Changing a minibinder against a Flavobacterium nucleotidyltransferase

The target, a Flavobacterium nucleotidyltransferase or one domain of it: MENQDIRWKQRFQHFVNAFKQLKNAKQLKSERAFTELELQGVIQAFEVSQELSWKVMKDFLEEQGKTDLFGSKNAVKEAFNVGLILNGEIWLEMIKSRNITSHIYDQTEVLAILEIILNDYFPVFIGFEEKMKTYL

The starting binder, 84 residues long: MDNRVGLVRAIVRRLEQYLAEGIPDPETRRAAEELLPRARRLLREAERIAGAGREPTAGEVASVDAELARIARIDFDIYLKLNQ

The predicted pose of the binder on its target:
């Protein structure tokens, strides 16, 4: 059983580690308001989790023999087509949000996107994590 | 069940946003207008099951998952038309 060196599995471990920060943020939000430093940390955890997740999709699908998966949008669309993910719209919206977050410095904007991340995007990360675990 | 509630709620929120912003194509707008009450009904059902204070039955989970899959396909089709 020598599957531990498979590219998508190695990248998936990095995703699990990054997503743990979002899980911690979700728990913390239920207890108190975020500090300014914590807000930036949550944004960064989202950015890393989003980037790693679509790359895991790409690596997994390429192992399954898919070709021509150029970029995050195509990887997400194909992942939806084969049933790896359910909320294809939300996954594509996360790509747009990730592109915007690198330019957000206004605290009002940070708080708005943080609400979207923890309420709308978080469940699809949970579902993705659970689904990919079934392939380990 | 809590995660499924989140998945459905996200679809409801995005459909509400699209309709509030306006959908130019009449066919796509009609599809969104028809999907939204269906997604809201699933959300209420998922919330009821999650709030029952007991483990959901296998039948309840299967029913929610089947309807969620159907709604998610329609939602994705709408999204792709809006972003062509």
């Amino acid at each position: 059983m020598e599957n531990q060196d498979i590219r998508w599995k190695q990248r998936f471990q990095h995703f699990v580690n990054a997503f743990k920060q979002l899980k911690n943020a979700k728990q913390l939000k239920s207890e108190r308001a975020f500090t300014e430093l914590e807000l930036q940390g949550v944004i960064q955890a989202f950015e890393v989790s989003q980037e790693l997740s679509w790359k895991v999709m790409k690596d997994f699908l390429e192992e399954q023999g898919k070709t021509d998966l150029f970029g995050s949008k195509n990887a997400v669309k194909e992942a939806f087509n084969v049933g790896l993910i359910l909320n294809g719209e939300i996954w594509l919206e996360m790509i747009k949000s990730r592109n915007i977050t690198s330019h957000i410095y206004d605290q009002t904007e940070v708080l708005a996107i943080l609400e979207i991340i923890l309420n709308d995007y978080f469940p699809v990360f949970i579902g993705f994590e659970e689904k990919m675990k079934t392939y380990l | 069940m809590d995660n499924r509630v989140g998945l459905v709620r996200a679809i409801v929120r995005r459909l509400e946003q699209y309709l509030a912003e306006g959908i130019p194509d009449p066919e796509t707008r009609r599809a969104a207008e028809e999907l939204l009450p269906r997604a809201r009904r699933l959300l209420r059902e998922a919330e009821r099951i999650a709030g029952a204070g007991r483990e959901p039955t296998a039948g309840e989970v299967a029913s929610v998952d089947a309807e969620l899959a159907r709604i998610a396909r329609i939602d994705f089709d709408i999204y792709l038309k809006l972003n062509q």

The site is mostly helical. The binder's helix 1 lies along the target's Asn87, Ile90, Asp120 and Pro123, while its helix 3 meets the target's Phe80, Gly88, Leu92 and Lys96. Both reach the target's acidic Glu89 and Glu93. Nothing here is measured: all structures and binding effects are computational predictions. Each variant is built on the current lead, the best design so far, and compared with it.

1. Q: Is the binder predicted to improve with Asn3Asp? A: It appears not; predicted binding worsens greatly. In helix 1, Asn3 rests against the target's Pro123 and Ile126 and hydrogen-bonds to the Pro123 backbone. Aspartate has a similar shape but cannot donate that bond, a plausible cause, though the variant cannot be placed reliably enough to check.

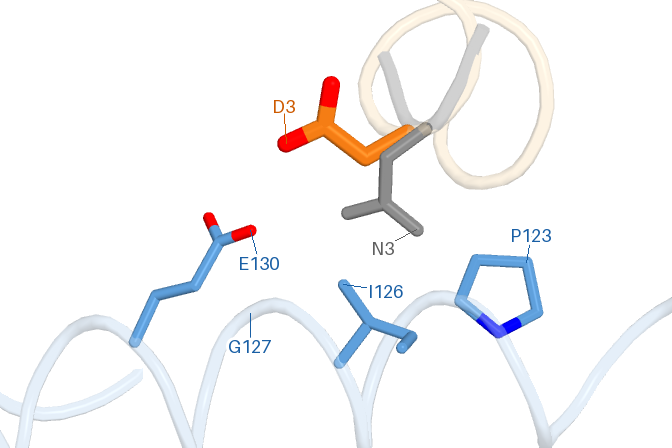
Asn3Asp laid onto the starting pose near the target's Pro123 and Ile126, with the old side chain gray, the new one orange and target residues blue. Each close-up shows one of several predicted models, with close polar atoms joined by dashes; the description keeps to bonds found in a majority of the models.

2. Q: Could you say whether Phe76Leu is a favourable change? A: No, it is predicted to be unfavourable. In helix 3, Phe76 covers the target's Phe80, Gly88, Glu89 and Leu92. With leucine, the binding position becomes uncertain. Glycine leaves room for a flat ring, and the smaller, branched leucine probably fills it less well.

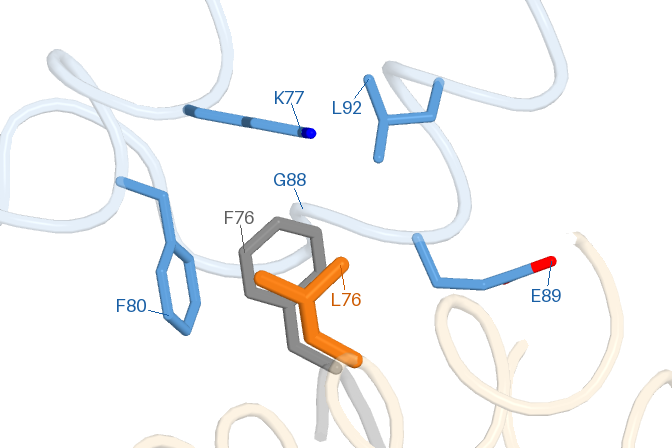
Phe76Leu beside the target's Phe80, Gly88, Glu89 and Leu92.

3. Q: Would Ala72Val make the binder better? A: Probably not; it looks far worse in the prediction. Ala72, in helix 3, only grazes the target's Phe80 and Leu86, and valine yields no dependable complex. A side chain that branches right beside the backbone may fit poorly here.

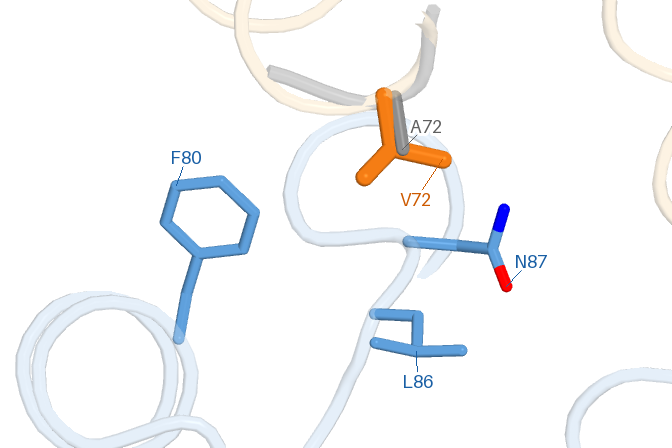
Ala72Val near the target's Phe80, Leu86 and Asn87.

4. Q: With Asn3Trp, Arg13Tyr, Arg73Leu and Asp75Tyr together, is predicted binding stronger or weaker? A: Much weaker. The changes remove Asn3's hydrogen-bonding amide, Arg13's salt bridge to the target's Asp120 and the arginine lying on the target's Phe80. They also remove a negative charge near the target's Glu89. The new contacts cannot be trusted, and no single change can be blamed.

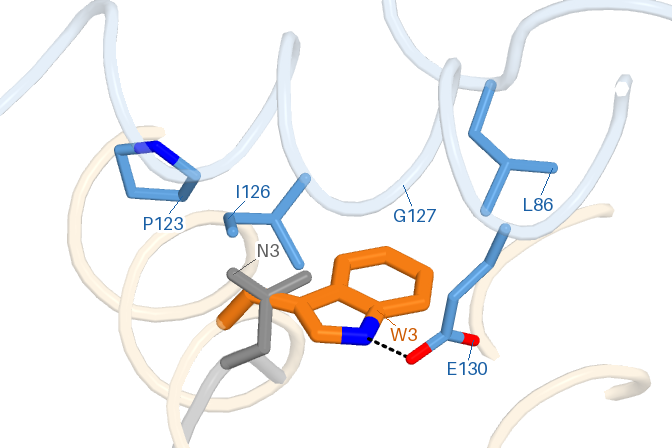
Asn3Trp near the target's Pro123, Ile126 and Gly127.

5. Q: True or false: with Tyr18Arg, the binder is predicted to bind less well than the current lead. A: False; predicted binding is far better. Tyr18, in helix 1, hardly reaches the target's Glu89 and Glu93, whereas arginine forms a salt bridge with Glu89. The binder's Arg14 trades Glu89 for the target's Asp120, while its Tyr79 lets go of Glu93. An extra positive charge probably helps serve this acidic cluster. The variant becomes the current lead.

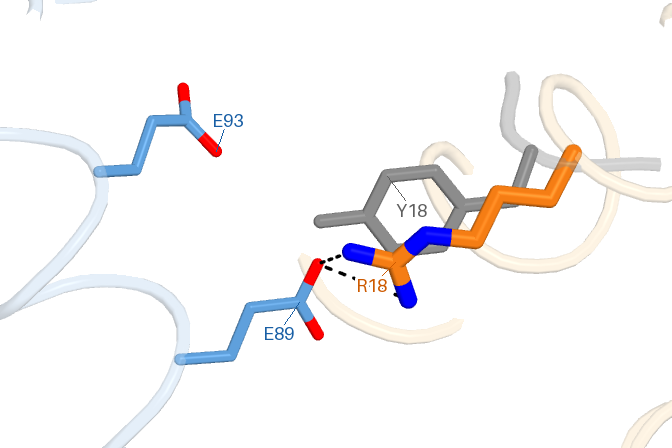
Tyr18Arg beside the target's Glu89 and Glu93.

6. Q: Is predicted binding better after Ala72Asn, or not? A: Better, yes. Alanine now touches the target's Leu86; asparagine instead lies against Phe80 and hydrogen-bonds to both the backbone and side chain of the target's loop residue Asn87. The binder's Arg73 also gains a hydrogen bond to the target's Asn81. A small amide seems well suited to the loop's polar groups, and Asn72 is carried forward.

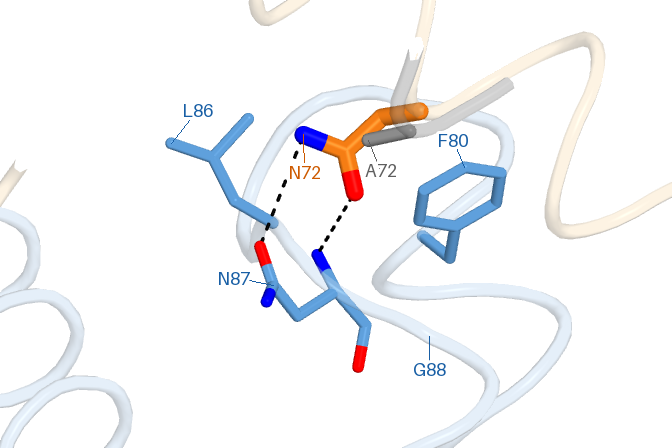
Ala72Asn near the target's Phe80, Leu86, Asn87 and Gly88.

7. Q: Is the binder predicted to improve with Phe76Tyr? A: It appears not; predicted binding falls sharply. The ring keeps the target's Phe80, Gly88 and Leu92 but loses Lys77 and Glu89. In helix 1, Leu7 parts from the target's Asn87 and Ala10 from its Ile90, although the binder's Tyr79 regains a hydrogen bond to Glu93. In this setting, the added hydroxyl may disturb how the two helices sit.

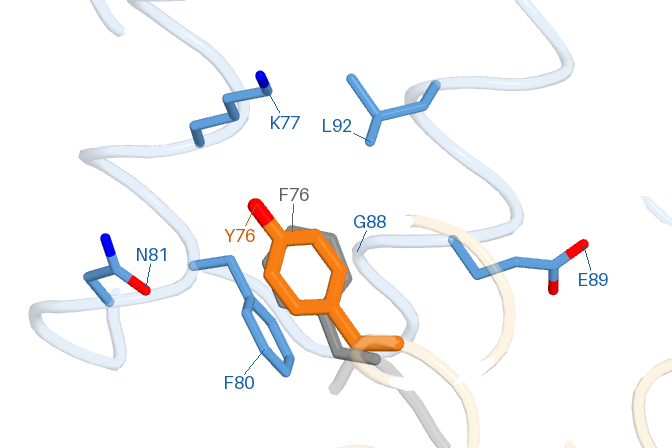
Phe76Tyr among the target's Lys77, Phe80, Gly88, Glu89 and Leu92.

8. Q: Are Leu7Tyr, Arg14Met, Asn72Thr and Arg73Trp favourable as a set? A: No, they are predicted to be very unfavourable. In the current lead, Leu7 lies on the target's Asn87, Pro123 and Val124, Arg14 pairs with its Glu93 and Asp120, and Asn72 and Arg73 hydrogen-bond to its Asn87 and Asn81. The variant has no clear placement. Losing two positive charges may matter, but the four effects cannot be separated.

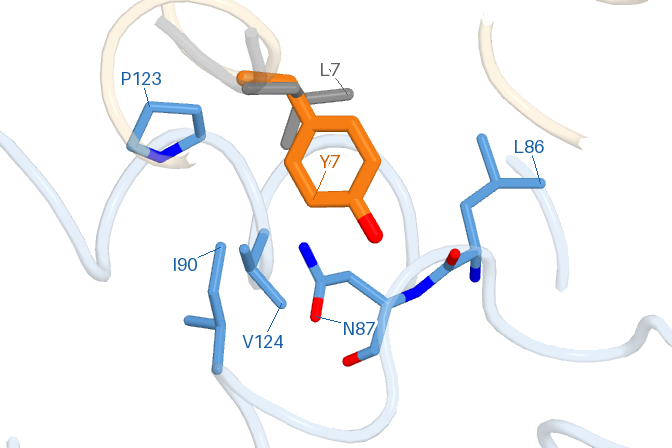
Leu7Tyr near the target's Asn87, Ile90, Pro123 and Val124.

9. Q: Would Asn72Trp make the binder better? A: Probably not; predicted binding looks much worse. The amide that bonds to the target's Asn87 gives way to a broad, mostly nonpolar double ring, and the complex is no longer modelled with confidence. That ring may be hard to accommodate beside the loop.

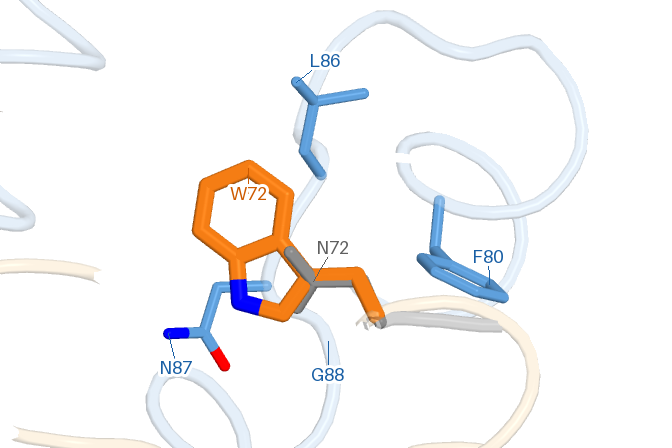
Asn72Trp beside the target's Phe80, Leu86 and Asn87.

10. Q: Pick the word for the Asn72Ile variant's predicted binding: stronger or weaker? A: Weaker, by a wide margin. Isoleucine has no polar group to offer the target's Asn87, and no reliable arrangement emerges. Like valine, it branches next to the backbone, which suggests that this shape suits the position poorly.

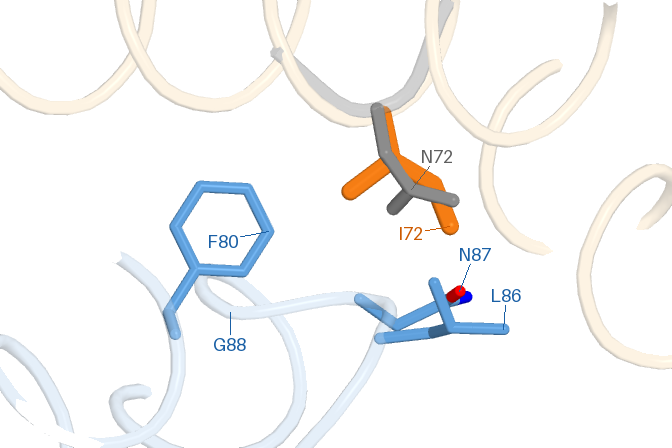
Asn72Ile laid onto the earlier design's pose near the target's Phe80, Leu86 and Asn87.

11. Q: True or false: Arg14Gly leaves predicted binding below that of the current lead. A: True, it is expected to bind less well. Arg14 lies across the target's Ile90 and forms salt bridges with Glu93 and Asp120; glycine makes no lasting contact. The binder's Tyr79 picks up Glu93, but this apparently cannot replace the lost charge and reach. Glycine also tends to loosen a helix.

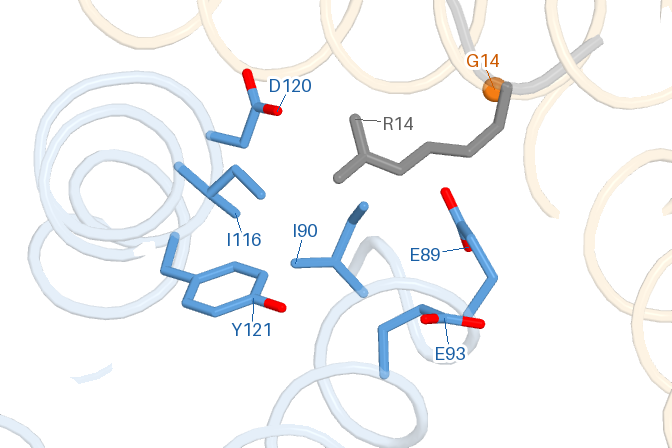
Arg14Gly near the target's Ile90, Glu93 and Asp120.

12. Q: Is predicted binding better after Gly6Ala, Ala10Ser, Asp75Leu and Phe76Tyr, or not? A: Better, yes. Ala6 settles on the target's Pro123, which glycine only brushes, and Ser10 adds a hydrogen bond to the target's Asp120. Leu75 lies against the target's Glu89 without aspartate's like charge, and Tyr76 covers Phe80, Gly88 and Leu92. The binder's Arg14 returns to Glu89, its Arg18 adds Glu93, and its Asn72 now simply rests on the target's Leu86 and Asn87. Tyrosine alone is harmful in variant 7, so the other changes may offset or accommodate it, but none can be credited individually. All four are carried forward.

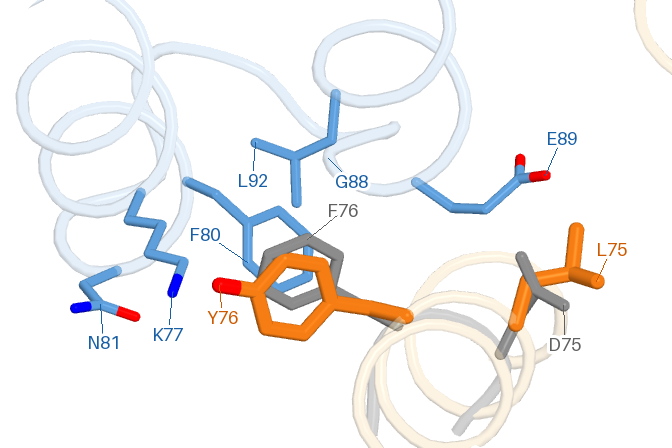
Phe76Tyr and Asp75Leu near the target's Phe80, Gly88, Glu89 and Leu92.

13. Q: Is the binder predicted to improve with Ala6Glu, Leu7Phe, Arg14Asn and Asn72Asp? A: It appears not; predicted binding is far worse. Glu6 and Phe7 keep their predecessors' contacts around the target's Pro123, and Phe7 adds Gly127. However, Asn14 loses the target's Glu89 and Ile90, and Asp72, despite bonding to the Asn87 backbone, brings negative charge near Glu89. The binder's Ser10 also loses its hydrogen bond. A more negative binder probably suits this acidic site badly, though no change is isolated.

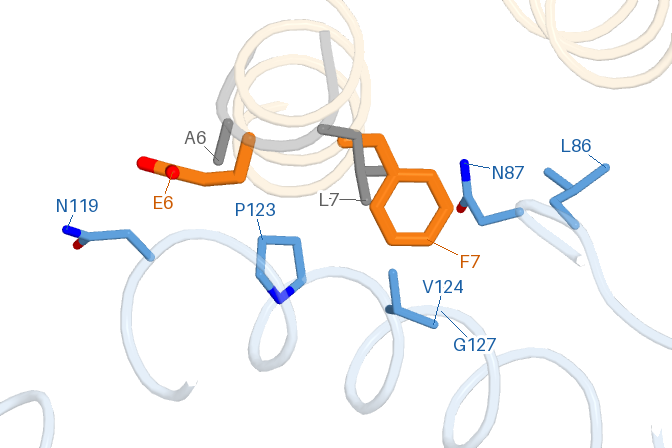
Leu7Phe and Ala6Glu beside the target's Pro123, Val124 and Gly127.

14. Q: Could you say whether combining Arg14Lys, Asn72Trp, Tyr76Val and Leu80Met is favourable? A: No, it is predicted to be strongly unfavourable. Lysine keeps the charge that pairs with the target's Glu89, and the binder's Leu80 has only a glancing contact with the target's Lys77 to lose. With the docking uncertain, the likelier suspects are Trp72, already harmful alone, and the removal of the ring over the target's Gly88.

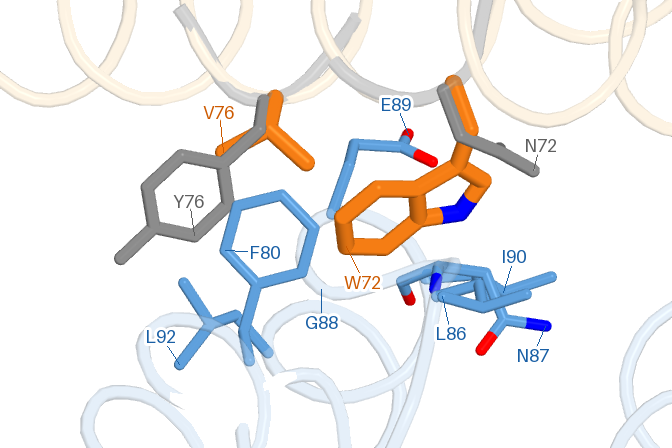
Asn72Trp and Tyr76Val laid onto the earlier design's pose near the target's Phe80, Asn87, Gly88 and Leu92.

15. Q: Would Leu7Glu, Ser10Ile, Ala69Glu and Asn72Tyr make the binder better? A: Probably not; the prediction looks worse. Glu7 hydrogen-bonds to the target's Asn87 but gives up Pro123 and Val124. Ile10 touches the target's Asp120 and Pro123 without serine's hydrogen bond. Glu69 newly reaches the target's Leu86, and Tyr72 keeps Leu86 and Asn87. The binder's Arg14 swings from Glu89 to Glu93 and Asp120, and its Arg18 loses Glu93. The lost hydrophobic contact and added negative charge are plausible causes.

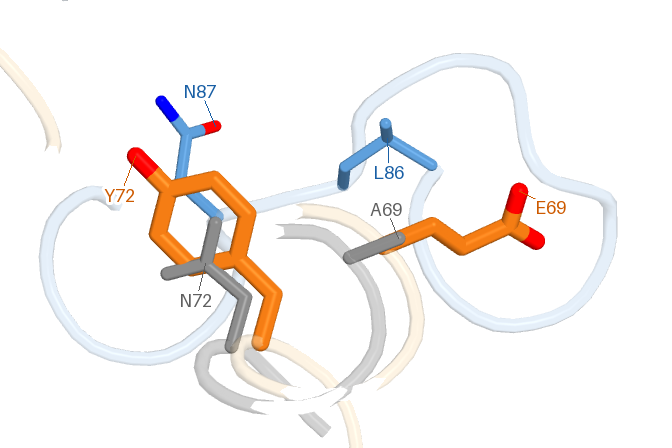
Asn72Tyr and Ala69Glu beside the target's Leu86 and Asn87.

16. Q: Is the Arg14Leu variant's predicted binding stronger or weaker? A: Far weaker. Leucine touches the target's Glu89 but cannot form arginine's salt bridge, and the contact with Ile90 goes. The binder's Arg18 also ends up near the like-charged Lys96 of the target. Together with the glycine result, this suggests that position 14 needs a long, positive side chain.

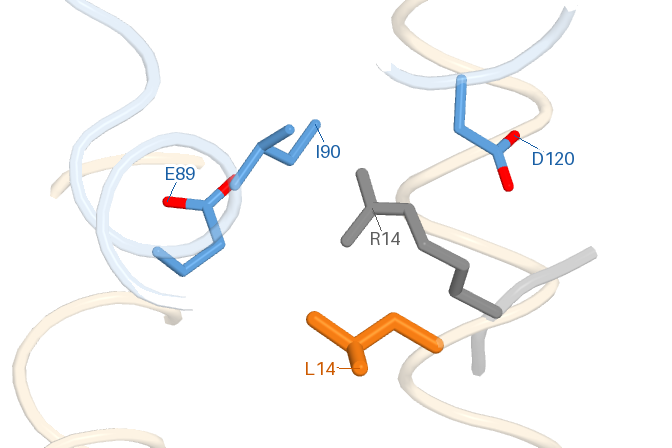
Arg14Leu near the target's Glu89, Ile90 and Asp120.

17. Q: True or false: with Asn72Tyr alone, predicted binding drops below that of the current lead. A: False; it is expected to bind about as well. Both side chains rest on the target's Leu86 and Asn87. Bulk alone therefore seems not to explain the earlier losses here, although those come in different leads. The drop in variant 15 probably involves its other changes. The current lead keeps Asn72.

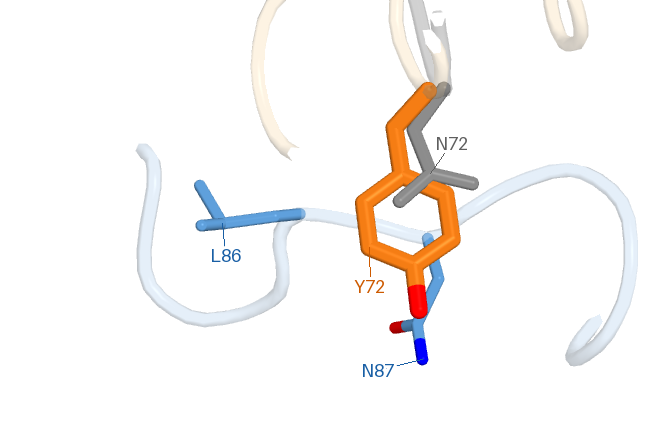
Asn72Tyr beside the target's Leu86 and Asn87.

18. Q: Is predicted binding better after Ala6Phe, or not? A: It is much worse. Phenylalanine touches the target's Pro123 as alanine does, but the binder shifts, and its Ser10 and Arg13 both lose their bonds to the target's Asp120. A new salt bridge from the binder's Arg14 to Glu93 does not compensate. The large ring probably pushes helix 1 out of place.

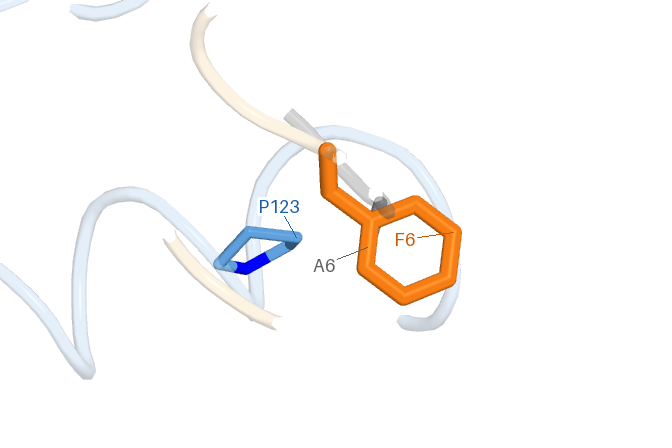
Ala6Phe beside the target's Pro123.

The best design overall is variant 12, which carries Gly6Ala, Ala10Ser, Tyr18Arg, Ala72Asn, Asp75Leu and Phe76Tyr. Its interface is modelled confidently, and it is predicted to bind far better than the start.

Its sequence: MDNRVALVRSIVRRLEQRLAEGIPDPETRRAAEELLPRARRLLREAERIAGAGREPTAGEVASVDAELARINRILYDIYLKLNQ

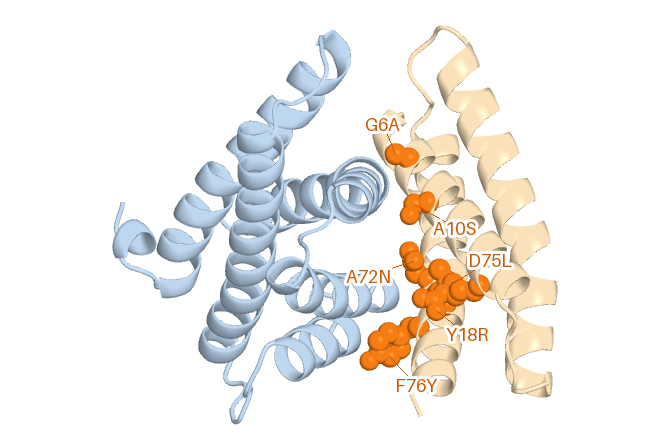
The whole final complex, with the target pale blue, the binder pale orange and side chains that differ from the start as orange spheres.

The predictions favour positive charge facing the target's Glu89, Glu93 and Asp120, supplied by binder arginines 13, 14 and 18; single changes support the last two. Around the target's Pro123, they favour a hydrogen-bond donor at binder position 3 and a small residue at 6, with Leu7 covering Pro123 and Val124 and Ser10 bonding to Asp120.

On helix 3, they favour an aromatic ring at 76 over the target's Phe80, Gly88 and Leu92, with tyrosine succeeding only alongside other changes, including an uncharged Leu75 beside Glu89. Position 72 takes asparagine or, in the final setting, tyrosine against the target's Leu86 and Asn87. The binder's Arg73, Tyr79 and Asn83 complete the interface at the target's Phe80, Glu93 and Lys96, though none is tested alone.

The predictions argue against aspartate at binder position 3, a bulky ring at 6, removing the charge at 14, valine, isoleucine or tryptophan at 72, and leucine at 76. More tentatively, they discourage adding negative charge near this already acidic site.